Editing a nanobody against the molybdopterin synthase sulfur carrier subunit

The target is the molybdopterin synthase sulfur carrier subunit from Anopheles gambiae.

Target sequence: MSNTDSVRVKLLFFAKSRELAGVSGTDDFLVPHAEIKCSELLDLICNRYNLSIIRNNVILAHNEQYCADLSETIRIRNGDELAVIPPISGG

Starting nanobody binder, numbered sequentially rather than by an antibody scheme: QLQLVESGGGLVQAGGSLRLSCTASGSTRSMGWFRQGPGKEREFVAVIQLRNGRTYYVDSVKGRFTISRDNAKNTLYLQMNSLKSEDTAVYYCAAGRSSPPYFDYWGKGTRVTVSS

Computed backbone of the complex, before any changes:
């Protein structure tokens, strides 16, 4: 059992979220709790990367699995991958 | 070159129902329905990951809309019940084939108009 609750994760941005964040992602995003509600996690990401304007129109994925509900609590481990997926136009 | 073809849009009175269909020309990992209402940006409505069956619904449609898939027909459905004027939009089918699971492929859309 870890003696700390915080974890470090990889974070990926796409399309509009990449444009607003100004980066394609980070390998070192600090999550303050290993068990965290998806809504809280998305708020942390949006506040850190200036994504508030799209906050209500993105899907959060954890290790390629959609959060089914923002009220869902997920367990995150060091080295996990998070993705912020906005709606985007096809070609 | 994945193709997505939507159908089932139309004019319906508030409180009514419609079922949208979207047929994909090839395999997908995720599919979903999105919509763009007048003067609004495109938004998620409902999505499904095909491998594990996980779904996501925007709060405004929970309990009223149901996403489902017929694997034999390679067809995605959106059952829309208890329609409201706020549901008026062009509805787009979208799909993804890559990792992580985001949406690269889009249909042309089908218009749904809900009259009061």
């Amino acid at each position: 059992m870890s003696n700390t609750d915080s974890v470090r994760v990889k974070l990926l941005f796409f399309a509009k979220s990449r444009e607003l964040a100004g980066v394609s992602g980070t390998d070192d995003f600090l999550v303050p709790h290993a068990e965290i509600k998806c809504s809280e996690l998305l708020d942390l990401i949006c506040n850190r990367y200036n994504l508030s304007i799209i906050r209500n129109n993105v899907i959060l994925a954890h290790n390629e699995q959609y959060c089914a509900d923002l009220s869902e609590t997920i367990r995150i481990r060091n080295g996990d991958e998070l993705a912020v997926i906005p709606p985007i136009s096809g070609g | 070159q994945l193709q997505l073809v939507e159908s089932g849009g139309g004019l319906v009175q508030a409180g009514g129902s419609l079922r949208l269909s979207c047929t994909a020309s090839g395999s997908t990992r995720s599919m979903g329905w999105f919509r763009q209402g007048p003067g609004k940006e495109r938004e998620f409505v409902a999505v499904i990951q095909l491998r594990n069956g996980r779904t996501y619904y925007v709060d405004s449609v929970k309990g009223r809309f149901t996403i489902s898939r017929d694997n034999a027909k390679n067809t995605l459905y959106l059952q829309m019940n208890s329609l409201k004027s706020e549901d008026t939009a062009v509805y787009y089918c979208a799909a993804g084939r890559s990792s992580p699971p985001y949406f690269d492929y889009w249909g042309k859309g089908t218009r749904v108009t809900v009259s009061s």

All structures are computed, and each effect comes from comparing modelled interfaces, not from measurement.

1. With the starting binder as the reference, what does Thr55Ala do? Prediction: The modelled interaction is about as strong as before, so the reference stays. Threonine and alanine both only graze target Ala68, which suggests that the threonine has little to lose. Small shifts elsewhere, including a new contact between binder Tyr56 and target Ala68, bring no net benefit.

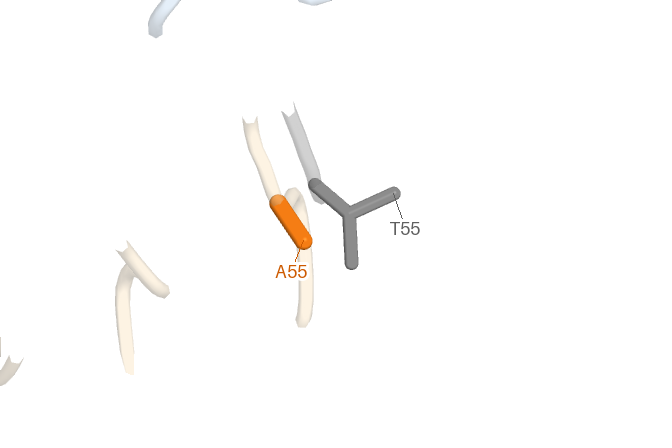
Thr55Ala is shown with the old side chain gray and the new one orange; target residues, blue in close-ups, are too distant to be drawn here. In every panel, a dashed line is a polar contact in that particular model; a bond that most other predictions lack is treated as absent in the text.

2. What happens when Ser30Ala, Ser99Thr, Pro101Leu and Tyr102Asp are made together? Prediction: Predicted affinity hardly changes, and the edits are not kept. The binder shifts its position, with Leu101 lying against target Glu64, Ala83 and Ile85. Binder Thr99 preserves a hydrogen bond to target Glu64, but Ala30 gives up one to target Tyr66, and Asp102 loses the tyrosine's contacts with target Phe14 and Ile88. The gains and losses may cancel.

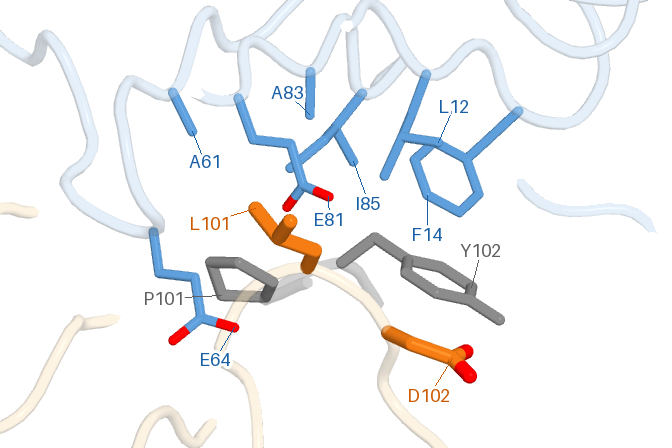
Pro101Leu and Tyr102Asp are shown with target residues including Phe14, Glu64, Ala83 and Ile85.

3. How does a design with Leu50Thr, Thr55Ala, Ser99Thr and Pro101Leu fare? Prediction: Predicted affinity falls, so the reference stands. The binder cannot be placed reliably, leaving no new contacts to interpret. Only Leu50Thr is absent from the earlier neutral designs, but binder Leu50 has no lasting target contact in the reference, and the combination itself could be responsible.

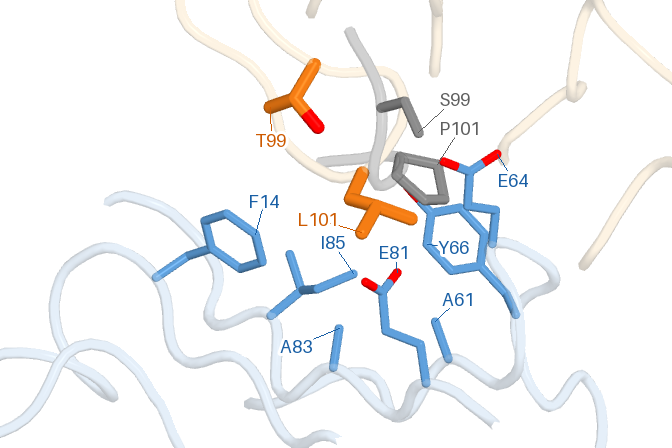
Pro101Leu and Ser99Thr are shown with target residues including Phe14, Glu64, Tyr66 and Ile85.

4. What is the effect of Arg54Asn, Thr55Phe, Pro100Tyr and Phe103Val? Prediction: The set is computed to be unfavorable and is dropped. In the reference, binder Arg54 forms a salt bridge with target Glu72, and binder Pro100 rests on the nonpolar target residues Leu12, Phe14 and Ala83. The edits could disturb either site, but the new binding geometry is too uncertain to tell.

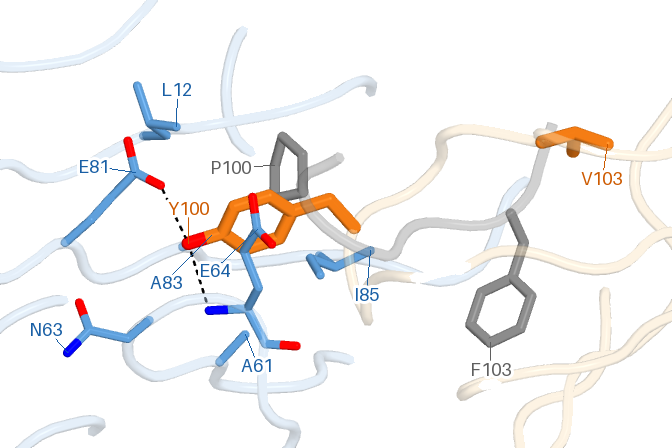
Pro100Tyr and Phe103Val are shown with target residues including Leu12, Glu64, Ala83 and Ile85.

5. What does Arg54Ser do alone? Prediction: Predicted affinity rises, and this design becomes the reference. Serine loses the salt bridge to target Glu72 but keeps the contact with target Gln65 and the hydrogen bond to the backbone of target Tyr66. Binder Asn52 now bonds to the backbone of target Glu64, and binder Tyr56 reaches target Tyr66 and Ala68, although contacts with target Asn57 are lost. The smaller side chain may let its neighbors settle closer.

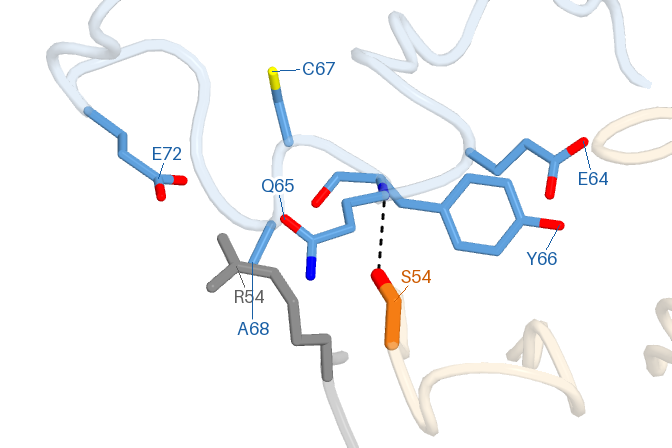
Arg54Ser is shown with target residues including Glu64, Gln65, Tyr66 and Glu72.

6. How does Thr55Trp compare with this reference? Prediction: The modelled interaction probably gets weaker, and the edit is left out. Tryptophan presses against target Ala68, which threonine only brushes. Meanwhile, binder Pro101 loses its backbone hydrogen bond to target Tyr66 and its contact with target Ile85, so accommodating the large ring may cost more elsewhere than it gains locally.

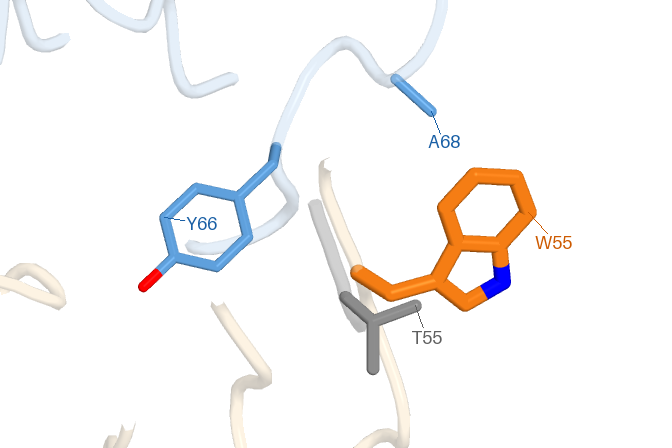
Thr55Trp is shown with target Tyr66 and Ala68.

7. What about Pro101Leu by itself? Prediction: Predicted affinity stays about level, and the reference is unchanged. Leucine retains the contacts with target Glu64 and Ile85 and the backbone hydrogen bond to target Tyr66. It reaches target Phe14 but no longer lies against Ala61, Tyr66 or Ala83, apparently an even exchange of nonpolar contacts.

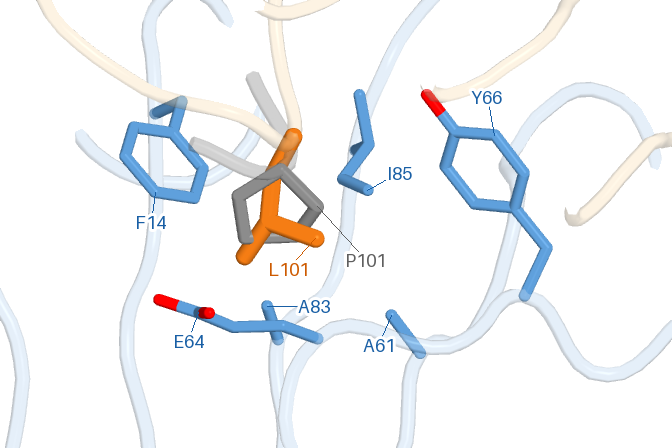
Pro101Leu is shown with target Phe14, Ala61, Glu64, Tyr66, Ala83 and Ile85.

8. What follows from combining Ser30Ala, Ser54Arg, Pro101Leu and Tyr102Glu? Prediction: The modelled interaction gets stronger, and all four edits enter the reference. The restored binder Arg54 pairs with target Glu72 again. Binder Leu101 covers target Phe14, Glu64, Ala83 and Ile85, while binder Glu102 stays on Phe14 and leaves Ile85. Binder Ala30, like the serine, only skims target Tyr66. Elsewhere, binder Arg29 gains a salt bridge to target Glu64, and backbone hydrogen bonds to target Asn57 return. No single edit can take the credit.

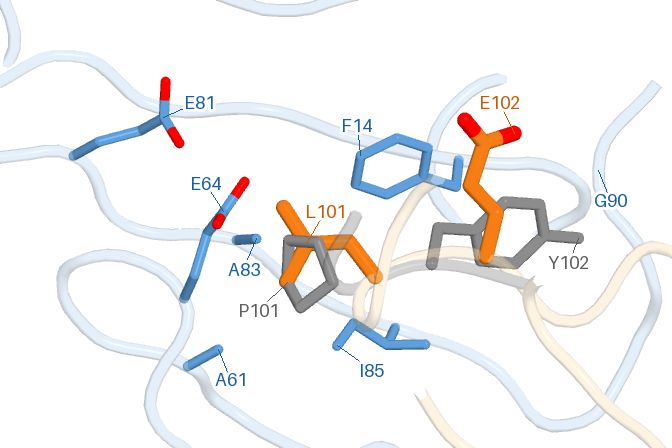
Pro101Leu and Tyr102Glu are shown with target residues including Phe14, Glu64, Ala83 and Ile85.

9. What does Thr55Leu do in this background? Prediction: Predicted affinity is higher, and Leu55 is carried into the reference. Leucine, like threonine, makes only glancing contact with target Ala68, and no contacts appear or vanish elsewhere. The contacts do not explain this gain.

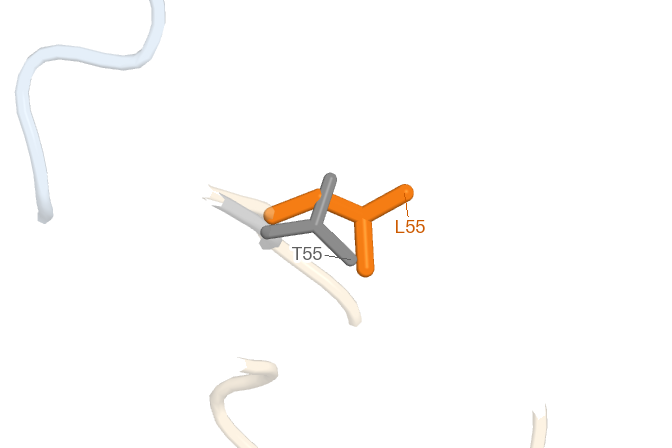
Thr55Leu is shown with no target residue near enough to be drawn.

10. How does the binder respond to Pro100Tyr? Prediction: Predicted affinity falls sharply, so proline stays. Tyrosine keeps the proline's contacts with target Glu64 and Tyr66, and even adds a hydrogen bond to the Glu64 backbone and a contact with target Ile85. However, binder Arg29 loses its salt bridge, and binder Leu101 leaves target Glu64 and Ala83. Proline restricts the backbone and may hold the loop in a shape that serves these other residues.

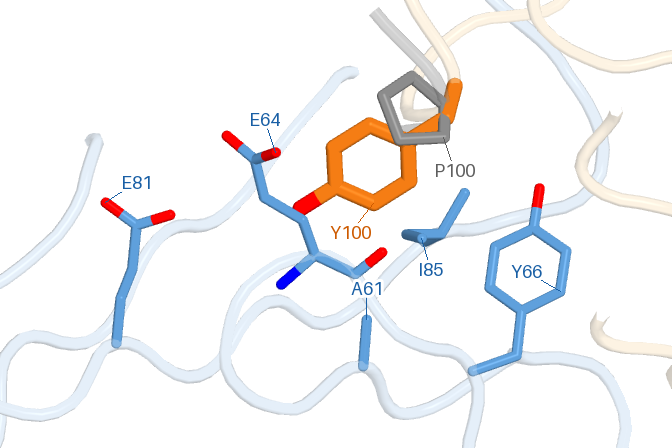
Pro100Tyr is shown with target Ala61, Glu64, Tyr66, Glu81 and Ile85.

11. What is the effect of Tyr56Phe? Prediction: The edit is computed to be roughly neutral and is not adopted. Phenylalanine rests on target Ile59 as tyrosine does, suggesting that the hydroxyl adds little at this nonpolar contact. Binder Gln49 gains a contact with target Gln65, while binder Phe103 loses one with target Ile85.

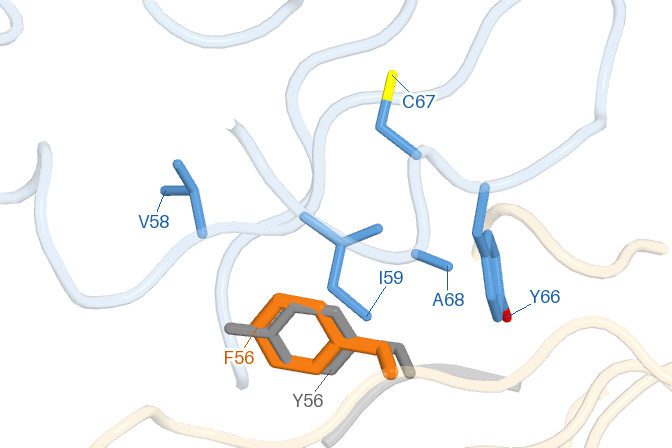
Tyr56Phe is shown with target Val58, Ile59, Tyr66, Cys67 and Ala68.

12. What does Tyr56Val do? Prediction: Predicted affinity is about the same, and the reference keeps tyrosine. Valine trades target Ile59 for target Tyr66 and Ala68. That alternative packing may offset the loss of binder Arg29's salt bridge and of binder Phe44's contacts with target Ile85 and Pro86.

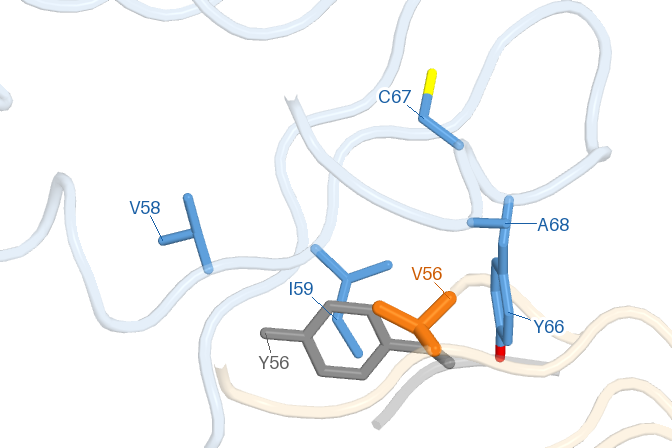
Tyr56Val is shown with target Val58, Ile59, Tyr66, Cys67 and Ala68.

13. How do Arg29Tyr, Gln49Arg, Tyr56Val and Pro100Val act together? Prediction: Predicted affinity decreases slightly, and none is kept. Binder Tyr29 cannot form the salt bridge to target Glu64, and binder Arg49 bonds to the target backbone at Glu64 but no longer at Tyr66. Binder Val56 again meets target Tyr66 and Ala68, while binder Val100 keeps its backbone hydrogen bond to Tyr66 without the proline's packing there. The small cost cannot be assigned to one edit.

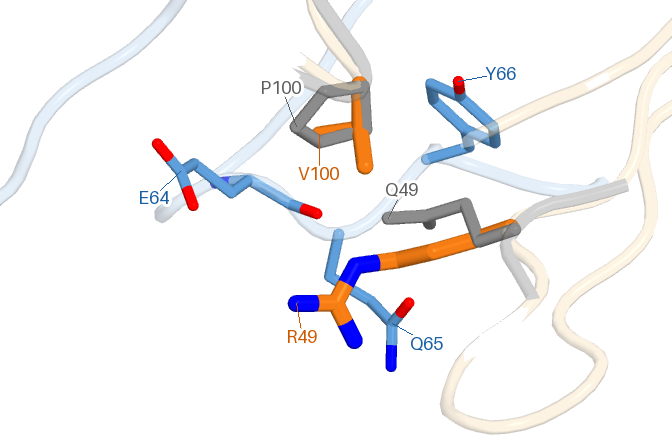
Gln49Arg and Pro100Val are shown with target Glu64, Gln65 and Tyr66.

14. What happens with Phe103Lys? Prediction: The modelled interaction gets much weaker, and the reference stands. Binder Phe103 lies against target Ile85, whereas the lysine design has no dependable placement on the target. A charged side chain plausibly suits this hydrophobic spot poorly, though the ring might also support the binder's own loop.

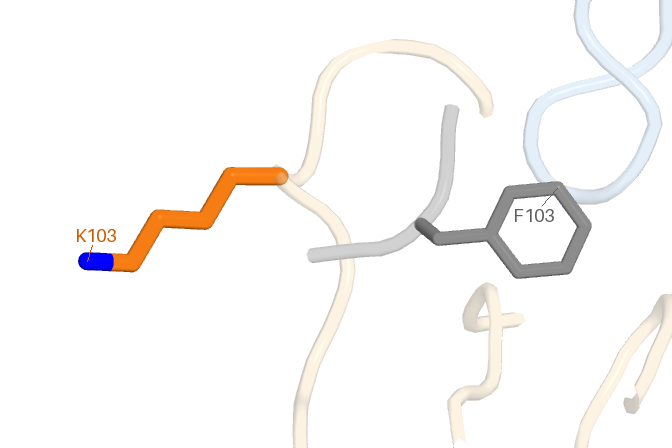
Phe103Lys is shown with the old binder laid onto the new pose and no target residue near enough to be drawn.

15. How does Glu102Phe fare? Prediction: Predicted affinity is lower, so glutamate remains. Phenylalanine keeps the contact with target Phe14 and adds target Ile88. Elsewhere, binder Leu101 gains contact with target Tyr66, but binder Pro100 stops packing there, binder Val47 leaves target Ile59, and binder Arg29 loses its salt bridge. The added hydrophobic contact apparently does not repay this rearrangement.

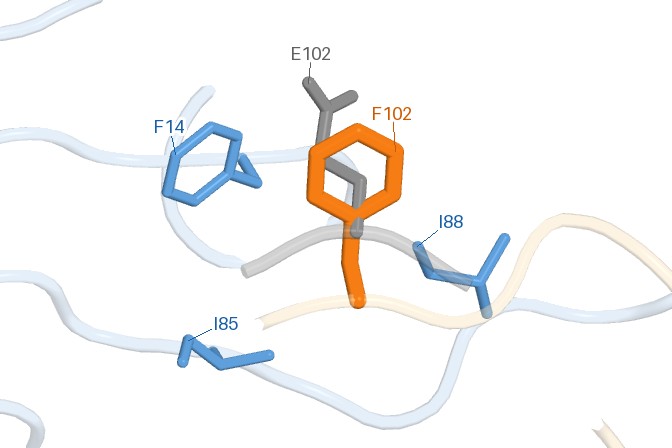
Glu102Phe is shown with target Phe14, Ile85 and Ile88.

16. What is the effect of Val47Met? Prediction: The edit is computed to be strongly unfavorable and is discarded. Binder Val47 fits against target Ile59 and Tyr66, but with methionine the arrangement of the complex becomes uncertain. Both side chains are nonpolar, so shape is the likelier cause: the longer methionine may not fit where compact valine does.

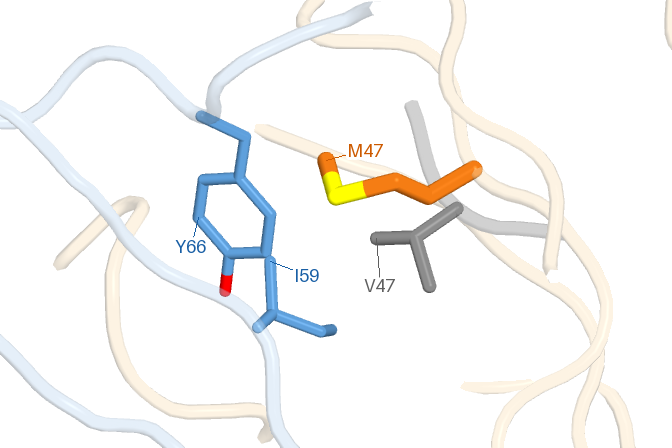
Val47Met is shown with target Ile59 and Tyr66.

17. What does Pro100Trp do? Prediction: Predicted affinity decreases greatly, and the reference holds. Tryptophan adds a hydrogen bond to the backbone of target Glu64 but loses the packing against target Tyr66. As with tyrosine here, binder Arg51 replaces Arg29 as the salt bridge partner of Glu64, and binder Leu101 leaves target Glu64 and Ala83. The repeated pattern suggests that large rings displace the loop.

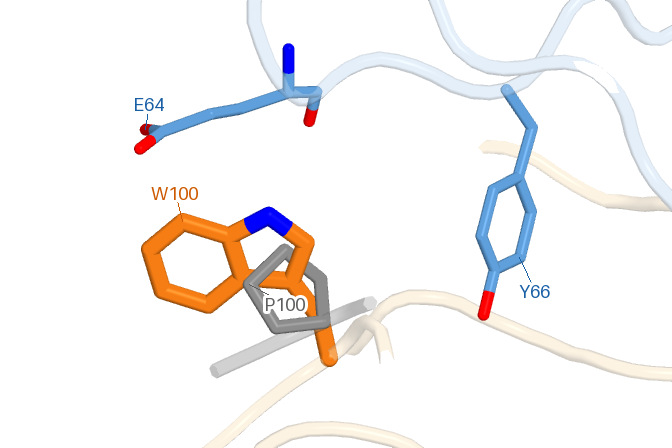
Pro100Trp is shown with target Glu64 and Tyr66.

18. How does Tyr56Ala compare with the reference? Prediction: Predicted affinity is probably lower, and the edit is not taken up. Alanine loses target Ile59 and only brushes target Tyr66, Cys67 and Ala68. Binder Phe44 also leaves target Ile85, Pro86 and Pro87. Unlike phenylalanine or valine, alanine may be too small to pack usefully here.

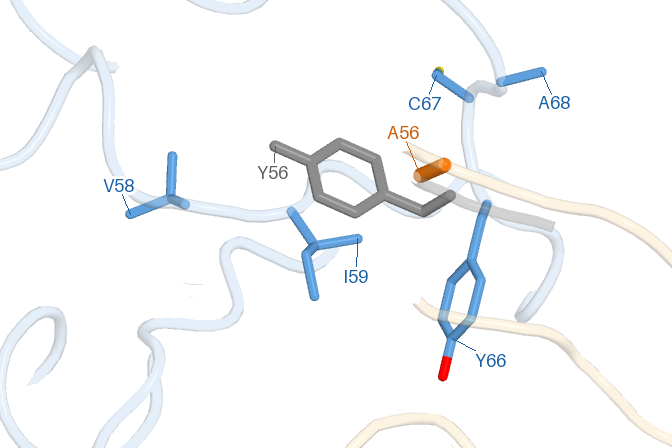
Tyr56Ala is shown with target Val58, Ile59, Tyr66, Cys67 and Ala68.

19. What happens with Pro100Met? Prediction: The modelled interaction gets weaker, so proline is retained. Methionine preserves the backbone hydrogen bond to target Tyr66 but not the packing against target Glu64 and Tyr66. Binder Arg29 loses its salt bridge, and binder Leu101 leaves target Ala83. Since a flexible side chain also falls short, proline's compactness and rigidity may both matter.

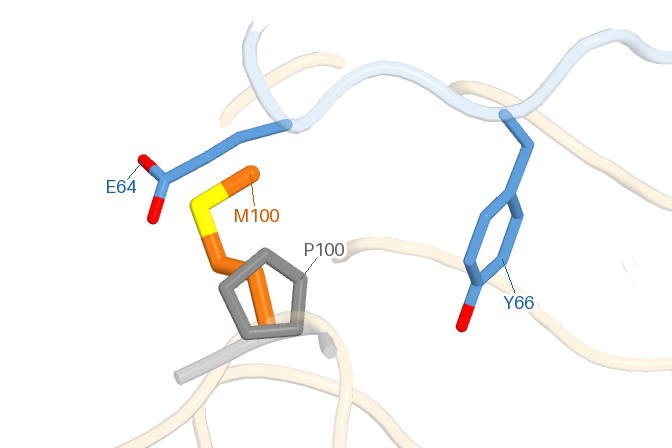
Pro100Met is shown with target Glu64 and Tyr66.

The best design overall is design 9, which differs from the start by Ser30Ala, Thr55Leu, Pro101Leu and Tyr102Glu. Its predicted affinity is far higher than that of the starting binder, and its interface is modelled with moderate confidence.

Final sequence: QLQLVESGGGLVQAGGSLRLSCTASGSTRAMGWFRQGPGKEREFVAVIQLRNGRLYYVDSVKGRFTISRDNAKNTLYLQMNSLKSEDTAVYYCAAGRSSPLEFDYWGKGTRVTVSS

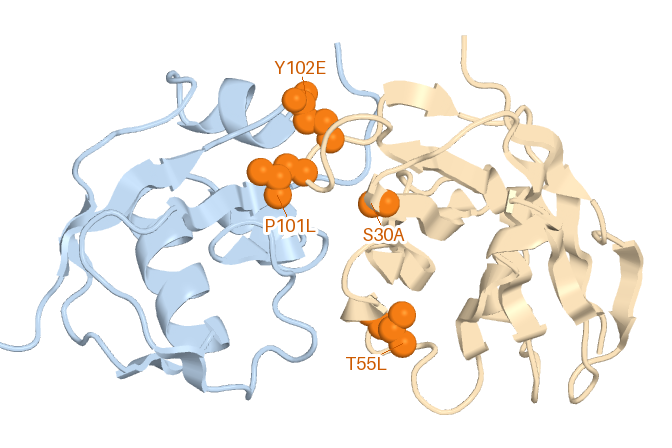
The whole final complex is shown with the target pale blue, the binder pale orange and the side chains that differ from the start as orange spheres.

Against this target, the predictions favor closely fitted nonpolar side chains. Binder Val47 sits on target Ile59 and Tyr66, Pro100 on target Glu64 and Tyr66, and Phe103 on target Ile85, and every single edit tried at these positions lowers predicted affinity. Binder Leu101 covers the target patch around Phe14, Ala83 and Ile85, although alone it does no better than proline. The binder's aromatic Phe34, Phe44 and Trp106 cover the target stretch from Ile85 to Ile88, but no edit tests them.

Around this core, the predictions favor leucine at binder position 55, for reasons the contacts do not reveal, and glutamate over phenylalanine at 102. Position 56 accepts tyrosine, phenylalanine or valine. Binder Gln49 supplies hydrogen bonds to the target backbone, and binder Arg29 and Arg54 pair with target Glu64 and Glu72, respectively. Neither salt bridge appears essential, since each is lost in a design whose predicted affinity holds or rises.

The predictions disfavor methionine at binder position 47, lysine at 103, large rings or methionine at 100, and probably tryptophan at 55 and alanine at 56. A larger side chain can gain contacts of its own while other residues lose theirs, so each edit is best judged across the whole modelled interface.